Editing a nanobody against a cupin barrel protein

The surface that this nanobody covered on its target, a Cupin 2 conserved barrel domain protein, consisted mostly of strands and loops, with a small helical contribution. It offered aromatic side chains to pack against, backbone groups available for hydrogen bonding, and several acidic residues.

Target sequence: MEREEFTQILAREGFKEVVTVTREPDGFLDAHTHPFEAKALILRGELQIKTGSAEQTYQAGQVFHLFADEPHSETYGPEGVAYLVGRK

Starting nanobody (VHH) sequence: QVQLVETGGGLVQAGGSLRLSCAASGNISSIINMGWFRQAPGKQRELVAAISSSGSTNYADSVKGRFTISRDNTKGSVYLQMNSLKPEDTAVYYCAARVYDIEDGEQGYWGRGTQVTVSS

The predicted pose of the binder on its target:
């Protein structure tokens, strides 16, 4: 998915806070929550997200979703990851 | 797109049982996982239980041993068996589903919620 198409989806779905996130190579963020729903487009690199019941890996051009307060952990690929995220 | 409809909520005395059902319609073959969240008055919404398409489950610590999540992949239905209910379980219970769409990627959907009230 292209960045412009993704930003149109975020606007249509009411994701008003939009930021770019960058994470270091081979990094890890242990299980945590946040009070907002998130939808993100991977711009470069790789992100693995483990939720309590599922584990998914995302590459550039792929979109991930997290519910508000959903427990998850994050693992970043050998080149790190950059993604554009909408929050609501 | 997926629509979610919850049923089975109501009033029950402490120690009692309820079974919640959630029916999904639309593109149910693309559902990655389904689950139940709840929100009590004045509190944040919290995960209760989730189940993947392969049957892997996750439970909040507060409900382990009392609640059981199950699903029917062919119907796109998810169920929450709630036993040994406590007044602290009083909340609106929301069905949730995460789906994969080849054009839009992952998407989350919520039901409208069903009230569960546990009296002492």
């Amino acid at each position: 998915m292209e960045r412009e198409e993704f930003t149109q989806i975020l606007a249509r779905e009411g994701f008003k806070e939009v930021v770019t996130v960058t994470r270091e190579p081979d990094g890890f963020l242990d299980a945590h929550t946040h009070p907002f729903e998130a939808k993100a487009l991977i711009l470069r690199g790789e992100l693995q997200i483990k939720t309590g019941s599922a584990e998914q890996t995302y590459q550039a051009g792929q979109v991930f979703h997290l519910f508000a307060d959903e427990p998850h952990s994050e693992t970043y690929g050998p080149e790190g990851v950059a993604y554009l995220v909408g929050r609501k | 797109q997926v629509q979610l409809v919850e049923t089975g909520g109501g009033l029950v005395q402490a120690g009692g049982s309820l079974r919640l059902s959630c029916a999904a319609s639309g593109n149910i073959s693309s559902i990655i996982n389904m689950g139940w969240f709840r929100q009590a008055p004045g509190k944040q919404r919290e995960l209760v239980a989730a189940i993947s398409s392969s049957g892997s489950t996750n439970y909040a610590d507060s409900v382990k041993g009392r609640f059981t999540i199950s699903r029917d992949n062919t119907k796109g239905s998810v169920y929450l068996q709630m036993n040994s209910l406590k007044p602290e379980d009083t909340a609106v219970y929301y069905c949730a589903a995460r789906v994969y769409d080849i054009e839009d990627g992952e998407q989350g959907y919520w039901g409208r919620g069903t009230q569960v009230t546990v009296s002492s």

All structures and all gains or losses in binding were computed predictions, and none was checked by experiment. Numbering ran sequentially along each chain and did not follow an antibody scheme.

In the starting model, the binder's CDR3 loop lay along the target stretch from Val63 to Phe67. The binder's Phe37, Ala96, Arg98 and Trp110 gathered around target Phe67, while CDR1 and CDR2 met the target loop holding Gly52 and Ser53. Each candidate was made from, and compared with, the parent sequence, meaning the best design up to that point.

1. Tyrosine in place of the binder's Gly105, in CDR3, ranked worse and was not kept. The glycine had only grazed target Met1 and Val63. The candidate could not be placed reliably on the target, so the cause was uncertain, although a bulky aromatic ring may have fitted poorly there.

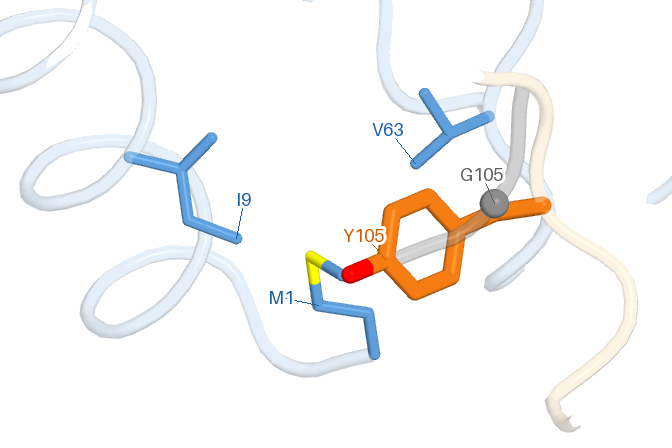
Tyrosine (orange) in place of binder Gly105 (gray), with target Met1, Ile9 and Val63 (blue). Dashes in these pictures mark polar contacts in a single prediction; the discussion ignores those that don't recur across predictions.

2. Proline in place of Glu106, in CDR3, gave a better predicted binder, which became the parent sequence. The glutamate had hydrogen bonded to target Tyr58 and to the backbone of Val63 and His65. Proline gave up those bonds, rested against target Val63, Phe64 and His65, and formed a backbone hydrogen bond to Lys39. In the binder's framework, Phe37 gained contact with target Glu70, while Gln44 gained a hydrogen bond and Arg45 a salt bridge to target Asp69. The rigid, nonpolar ring plausibly steadied the loop against the strand.

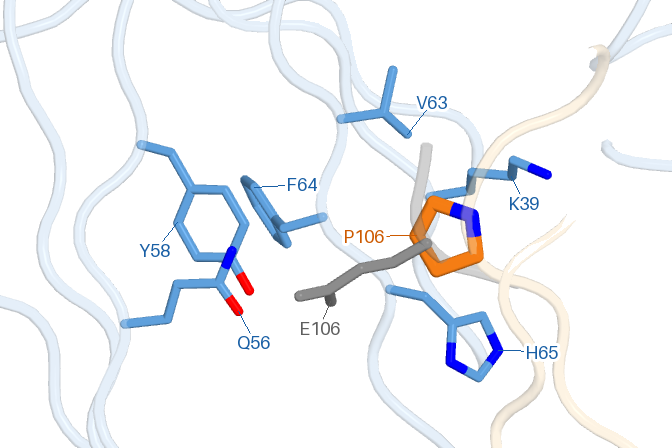
Proline in place of binder Glu106, with target Lys39, Tyr58, Val63, Phe64 and His65.

3. Phenylalanine in place of Ala97, in CDR3, was predicted to be advantageous and was carried forward. Both residues made only glancing contact with target Phe67, so the contacts did not explain the gain. The larger side chain may have supported the binder's own loop.

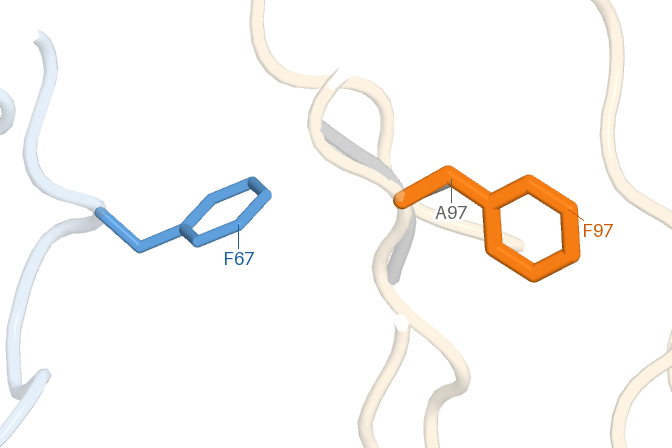
Phenylalanine in place of binder Ala97, with target Phe67.

4. With lysine in place of Arg98, in CDR3, predicted affinity was far lower, and arginine stayed. Lysine preserved the salt bridge to target Glu70, the packing against His65 and Phe67, and the hydrogen bond to the His65 backbone. It lost the bond to the His65 side chain, and binder Asn58 lost its packing against target Ser53. Positive charge alone seemed insufficient, probably because arginine's flat guanidinium group can reach more partners at once.

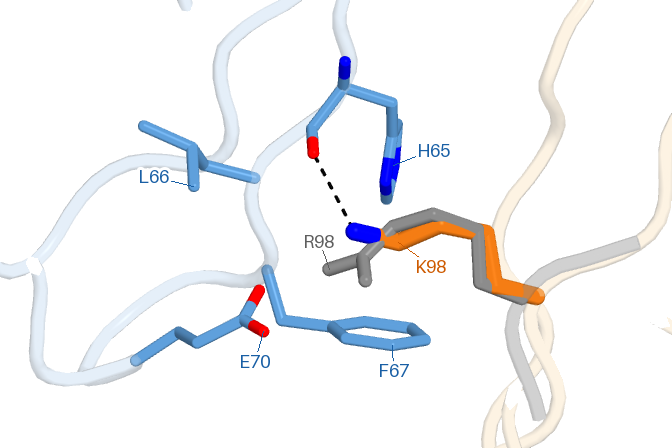
Lysine in place of binder Arg98, with target His65, Phe67 and Glu70.

5. A candidate with asparagine in place of Ile32, alanine in place of Thr57, proline in place of Glu103 and asparagine in place of Gly108 ranked far worse and was dropped. It yielded no dependable model of the complex. Of these positions, spread over all three CDRs, only Gly108 had made a definite interaction, a backbone hydrogen bond to target His65. That made it a suspect, without isolating it.

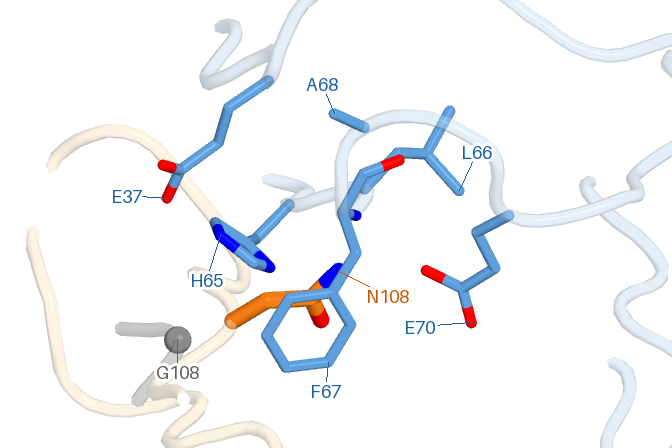
Asparagine in place of binder Gly108, laid onto the parent's pose, with target Glu37, His65 and Phe67.

6. Asparagine in place of Ser56, in CDR2, was predicted to be tolerated, ranking about level with the parent sequence, which was retained. Either small polar residue merely brushed target Ser53, consistent with a peripheral position.

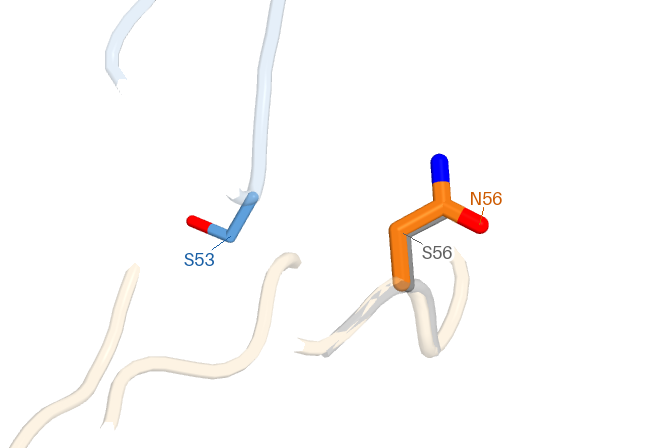
Asparagine in place of binder Ser56, with target Ser53.

7. Glycine in place of Ser52, histidine in place of Arg98, tyrosine in place of Gly105 and tryptophan in place of Tyr109 made a far poorer predicted binder, which was discarded. Its position on the target was unresolved. In the parent sequence, Ser52 of CDR2 had rested against target Ser53, and Tyr109 had skimmed target Phe67. Histidine, shorter than arginine and mostly neutral, probably could not keep the salt bridge to target Glu70, and the tyrosine at 105 had already ranked worse alone.

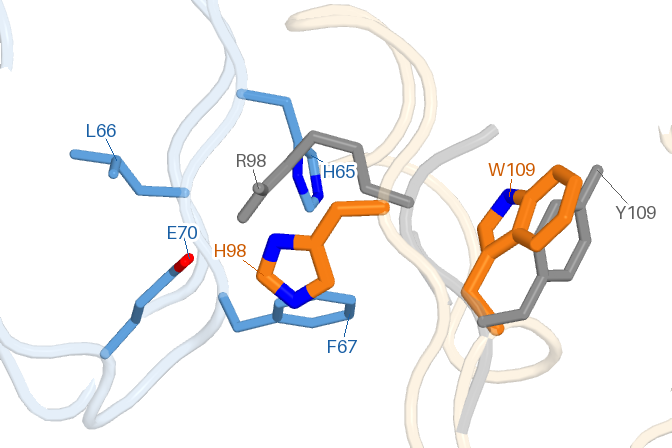
Histidine in place of binder Arg98 and tryptophan in place of Tyr109, laid onto the parent's pose, with target His65, Phe67 and Glu70.

8. Glutamine in place of Gly108, in CDR3, was predicted to be severely damaging, so glycine remained. The glycine backbone had hydrogen bonded to target His65, whereas the candidate had no trustworthy bound arrangement. This single edit suggested that the position lacked room for a side chain, or needed a backbone shape that glycine adopts most easily.

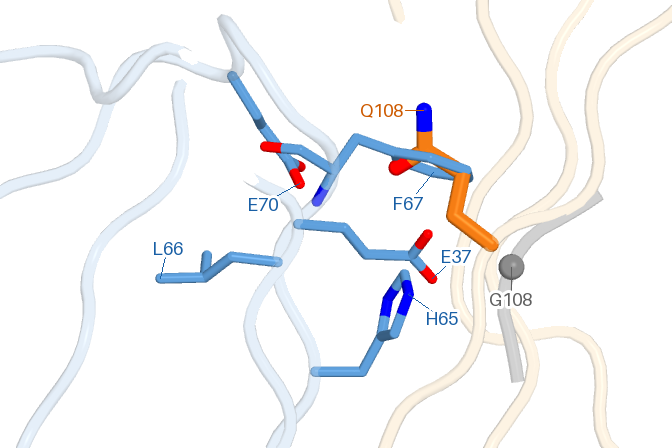
Glutamine in place of binder Gly108, laid onto the parent's pose, with target Glu37, His65 and Phe67.

9. Arginine in place of Gln107, in CDR3, ranked better and entered the parent sequence. Glutamine had lain against Glu13 of the target helix and hydrogen bonded to it, while arginine kept only the packing. A positive charge near this acidic residue may have helped, although no salt bridge was modelled.

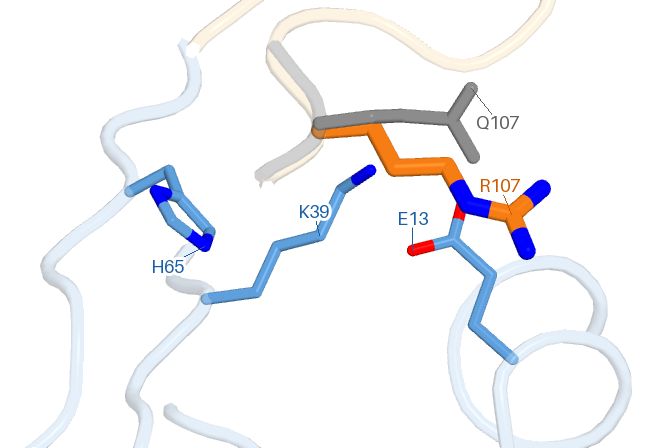
Arginine in place of binder Gln107, with target Glu13, Lys39 and His65.

10. Predicted affinity was much lower with glutamine in place of Thr57, tryptophan in place of Arg98, histidine in place of Glu103 and serine in place of Gly108, and none was kept. No reliable complex emerged. Binder Thr57 and Glu103 had been marginal to the interface, so the likelier causes were the loss of Arg98 and Gly108, both hydrogen bonding partners of target His65 and both already sensitive to single edits.

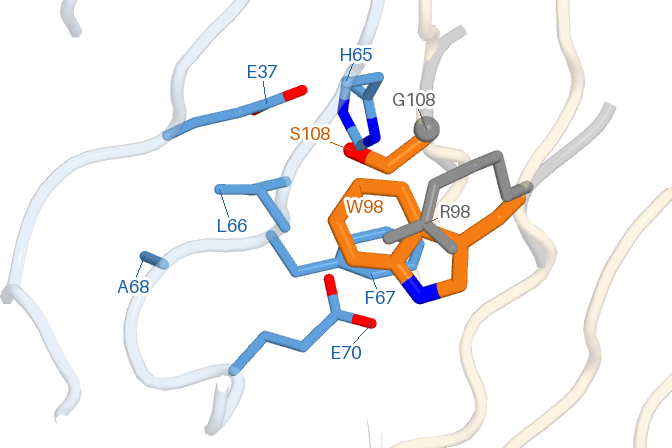
Tryptophan in place of binder Arg98 and serine in place of Gly108, laid onto the parent's pose, with target His65, Phe67 and Glu70.

11. Glycine in place of Arg98 ranked far worse, leaving the parent sequence unchanged. The edit removed the entire side chain that had linked target His65, Phe67 and Glu70, and the candidate found no convincing position. Together with the lysine result, this pointed to the arginine as an anchor.

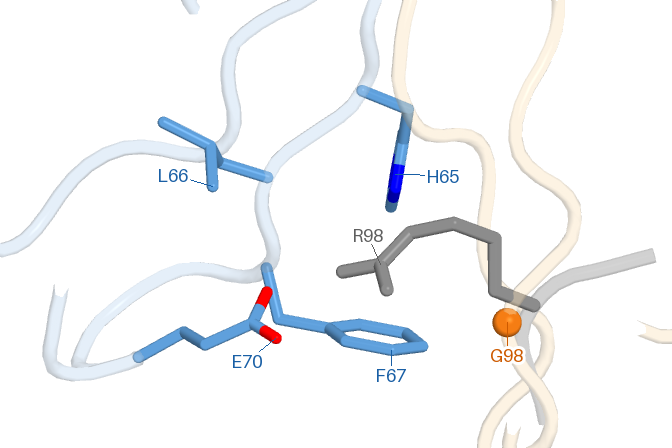
Glycine in place of binder Arg98, laid onto the parent's pose, with target His65, Phe67 and Glu70.

12. Leucine in place of Ile51, glutamine in place of Asp104, valine in place of Pro106 and glutamate in place of Gly108 were together predicted to be very damaging and were rejected. Binder Asp104 had contacted target Ile9 and Lys39 and formed a salt bridge with Arg12, despite the like charge of nearby Glu13. The new contacts could not be established. Losing that bridge or the proline ring may have mattered, but replacing Gly108 could have been enough.

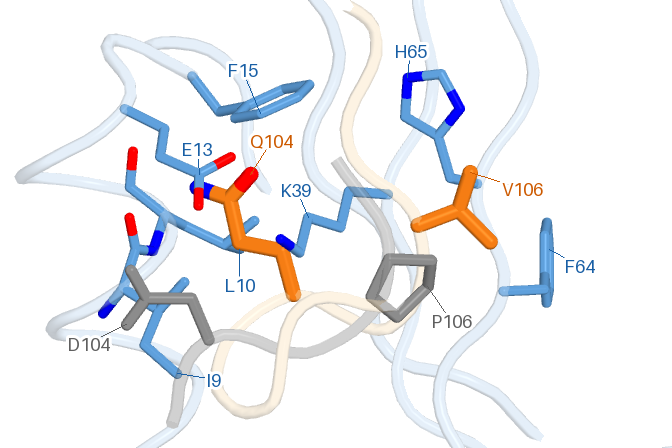
Valine in place of binder Pro106 and glutamine in place of Asp104, laid onto the parent's pose, with target Ile9, Glu13, Lys39 and Phe64.

13. Aspartate in place of Pro106, histidine in place of Arg107, serine in place of Gly108 and tryptophan in place of Tyr109 produced a much poorer predicted binder, which was set aside. This CDR3 segment had touched both target Glu13 and the strand from Val63 to His65. With no credible model of the new complex, blame could not be assigned, though a charged aspartate seemed ill suited to the proline's largely nonpolar site.

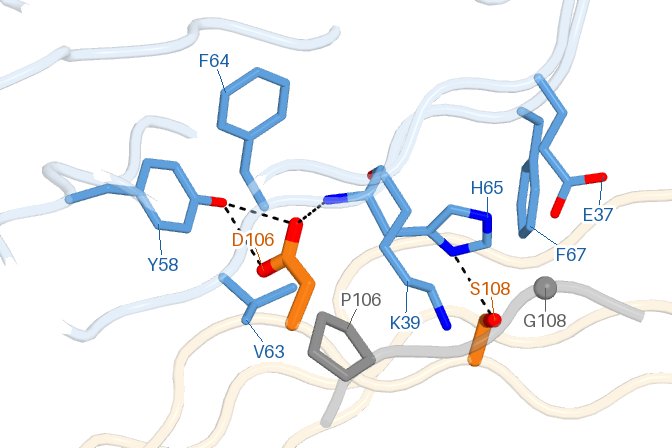
Aspartate in place of binder Pro106 and serine in place of Gly108, with target Lys39, Val63, Phe64 and His65.

14. With glycine in place of Arg107, the candidate ranked far worse, and arginine was retained. The packing against target Glu13 disappeared, leaving only faint contact with Lys39 and His65. Glutamine and arginine had both reached the target helix, so side chain length probably mattered, and glycine may also have loosened the loop.

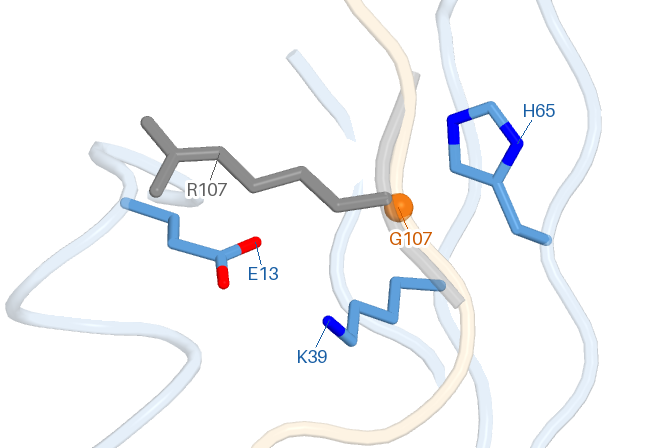
Glycine in place of binder Arg107, with target Glu13, Lys39 and His65.

15. Predicted affinity was higher with threonine in place of Asn33, valine in place of Ala96, tyrosine in place of Asp101 and isoleucine in place of Gly105, and all four joined the parent sequence. Isoleucine packed against target Met1 and Val63, which glycine had hardly reached, and valine maintained the contact with target Phe67. Binder Thr33, in CDR1, remained peripheral, and Tyr101 had no lasting target contact. Elsewhere, binder Arg45 lost its packing against target Asp69, while binder Asp104 lost both its salt bridge to target Arg12 and its unfavorable proximity to Glu13. The added hydrophobic contact was a plausible explanation, with isoleucine perhaps fitting where tyrosine had not, but no edit was isolated.

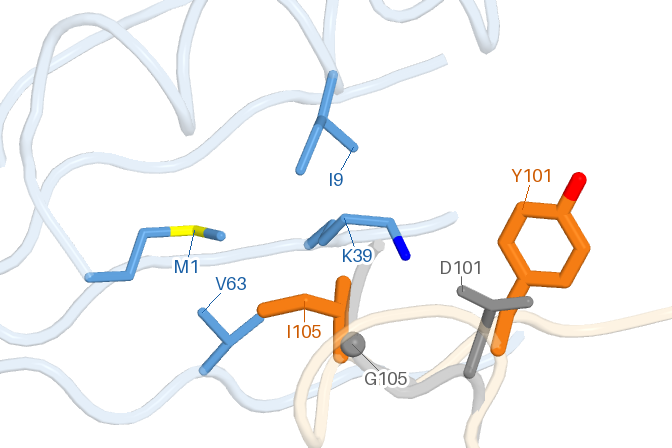
Isoleucine in place of binder Gly105 and tyrosine in place of Asp101, with target Met1, Ile9, Lys39 and Val63.

16. A candidate carrying tryptophan in place of Ser56, lysine in place of Arg98, isoleucine in place of Tyr100 and phenylalanine in place of Tyr109 ranked far worse and went no further. Lysine again lacked the hydrogen bond to the side chain of target His65, and binder Asn58 again lost its packing against target Ser53. The other edited positions had at most light contacts, so the lysine, very damaging alone in the predictions, could have accounted for the result.

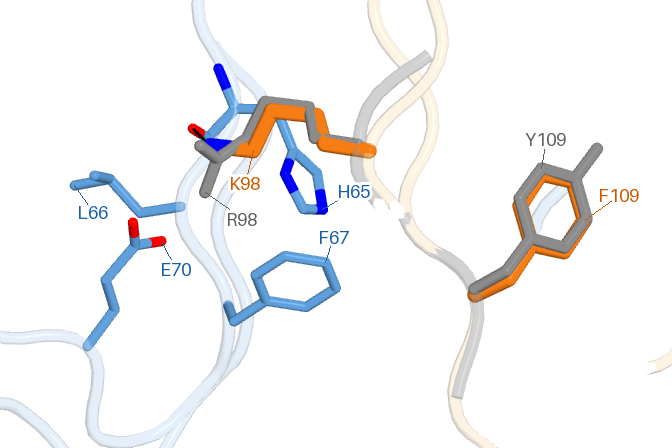
Lysine in place of binder Arg98 and phenylalanine in place of Tyr109, with target His65, Phe67 and Glu70.

17. Arginine in place of Pro106 was predicted to be strongly damaging and was not adopted. Proline had fitted against target Val63, Phe64 and His65, but this candidate could not be positioned with confidence. A long, flexible side chain may have undone the loop's shape, and its positive charge may have been repelled by target Lys39.

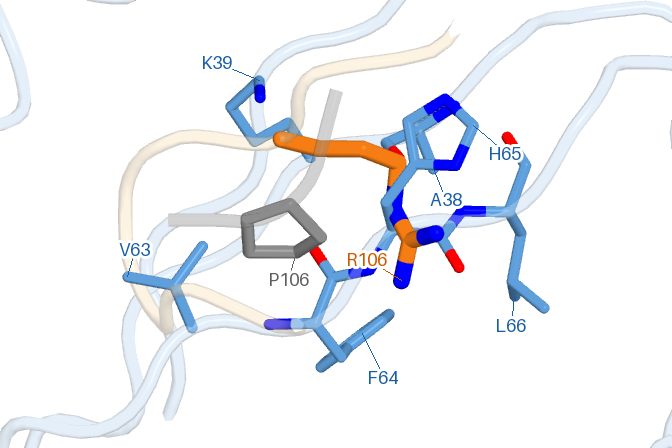
Arginine in place of binder Pro106, laid onto the parent's pose, with target Lys39, Val63, Phe64 and His65.

18. Phenylalanine in place of Tyr100, in CDR3, left predicted affinity about the same, and the parent sequence stood. Removing the hydroxyl group ended a slight contact with target Gln56, which had apparently contributed little.

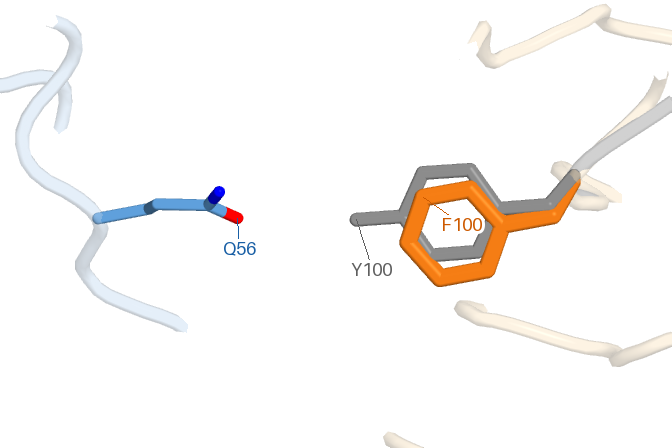
Phenylalanine in place of binder Tyr100, with target Gln56.

19. Aspartate in place of Asn58, isoleucine in place of Val96, leucine in place of Pro106 and isoleucine in place of Gly108 gave a far poorer predicted binder and were not kept. Binder Asn58 had packed against target Gly52 and Ser53, and the three CDR3 residues had lain along the target stretch from Val63 to Phe67, Gly108 now only lightly. Larger side chains may have crowded that surface, but no dependable structure was available to show it.

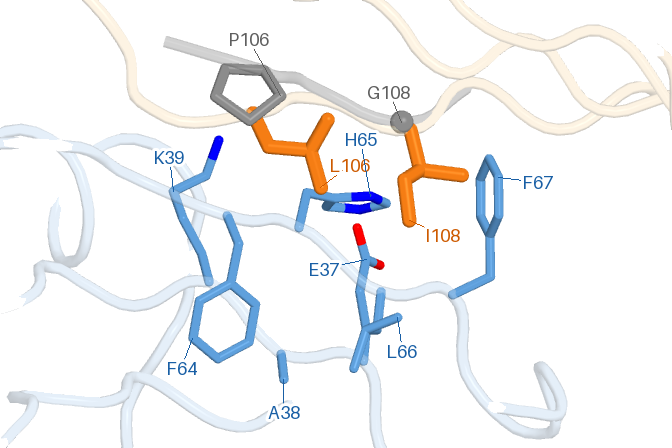
Leucine in place of binder Pro106 and isoleucine in place of Gly108, laid onto the parent's pose, with target Lys39, Phe64, His65 and Phe67.

The best design overall was candidate 15, which ranked far better than the start and had a confidently predicted interface. It differed from the starting nanobody by carrying Thr33, Val96, Phe97, Tyr101, Ile105, Pro106 and Arg107.

Final sequence: QVQLVETGGGLVQAGGSLRLSCAASGNISSIITMGWFRQAPGKQRELVAAISSSGSTNYADSVKGRFTISRDNTKGSVYLQMNSLKPEDTAVYYCVFRVYYIEDIPRGYWGRGTQVTVSS

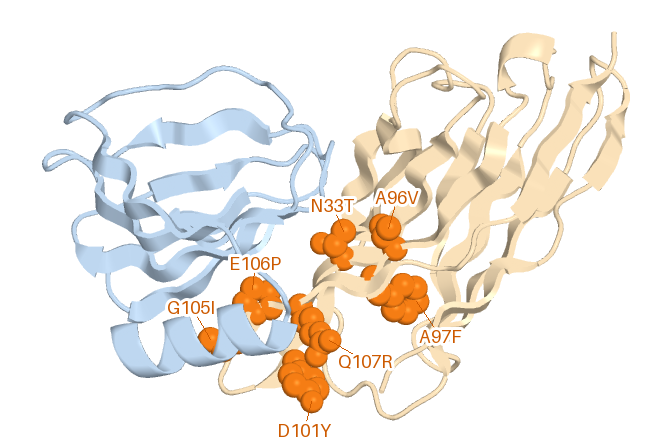
The whole final complex, with the target in pale blue, the binder in pale orange and side chains that differ from the start as orange spheres.

For this target, the predictions favored a binder centered on target His65 and Phe67. Binder position 98 called for arginine, which combined hydrogen bonding, packing and a salt bridge to target Glu70. The binder's nonpolar Phe37, Val96 and Trp110 surrounded target Phe67. Along CDR3, the predictions favored proline at 106 against the target strand, a long side chain at 107 toward target Glu13, with arginine the best tried, and glycine at 108. They also favored phenylalanine at 97, for reasons the contacts did not reveal, and isoleucine at 105 beside target Met1 and Val63, though only as part of a group of edits.

Around that core, the modelled interface used the binder's polar Gln44 and basic Arg45 against target Asp69, its Leu47 against target Pro71, and its small polar Ser52 and Asn58 against the target loop at Ser53. None of these was edited alone, whereas binder positions 56 and 100 tolerated conservative single edits. The predictions argued against replacing binder Arg98, even with lysine, adding a side chain at 108, removing the one at 107, placing a charged residue at 106, or putting tyrosine at 105.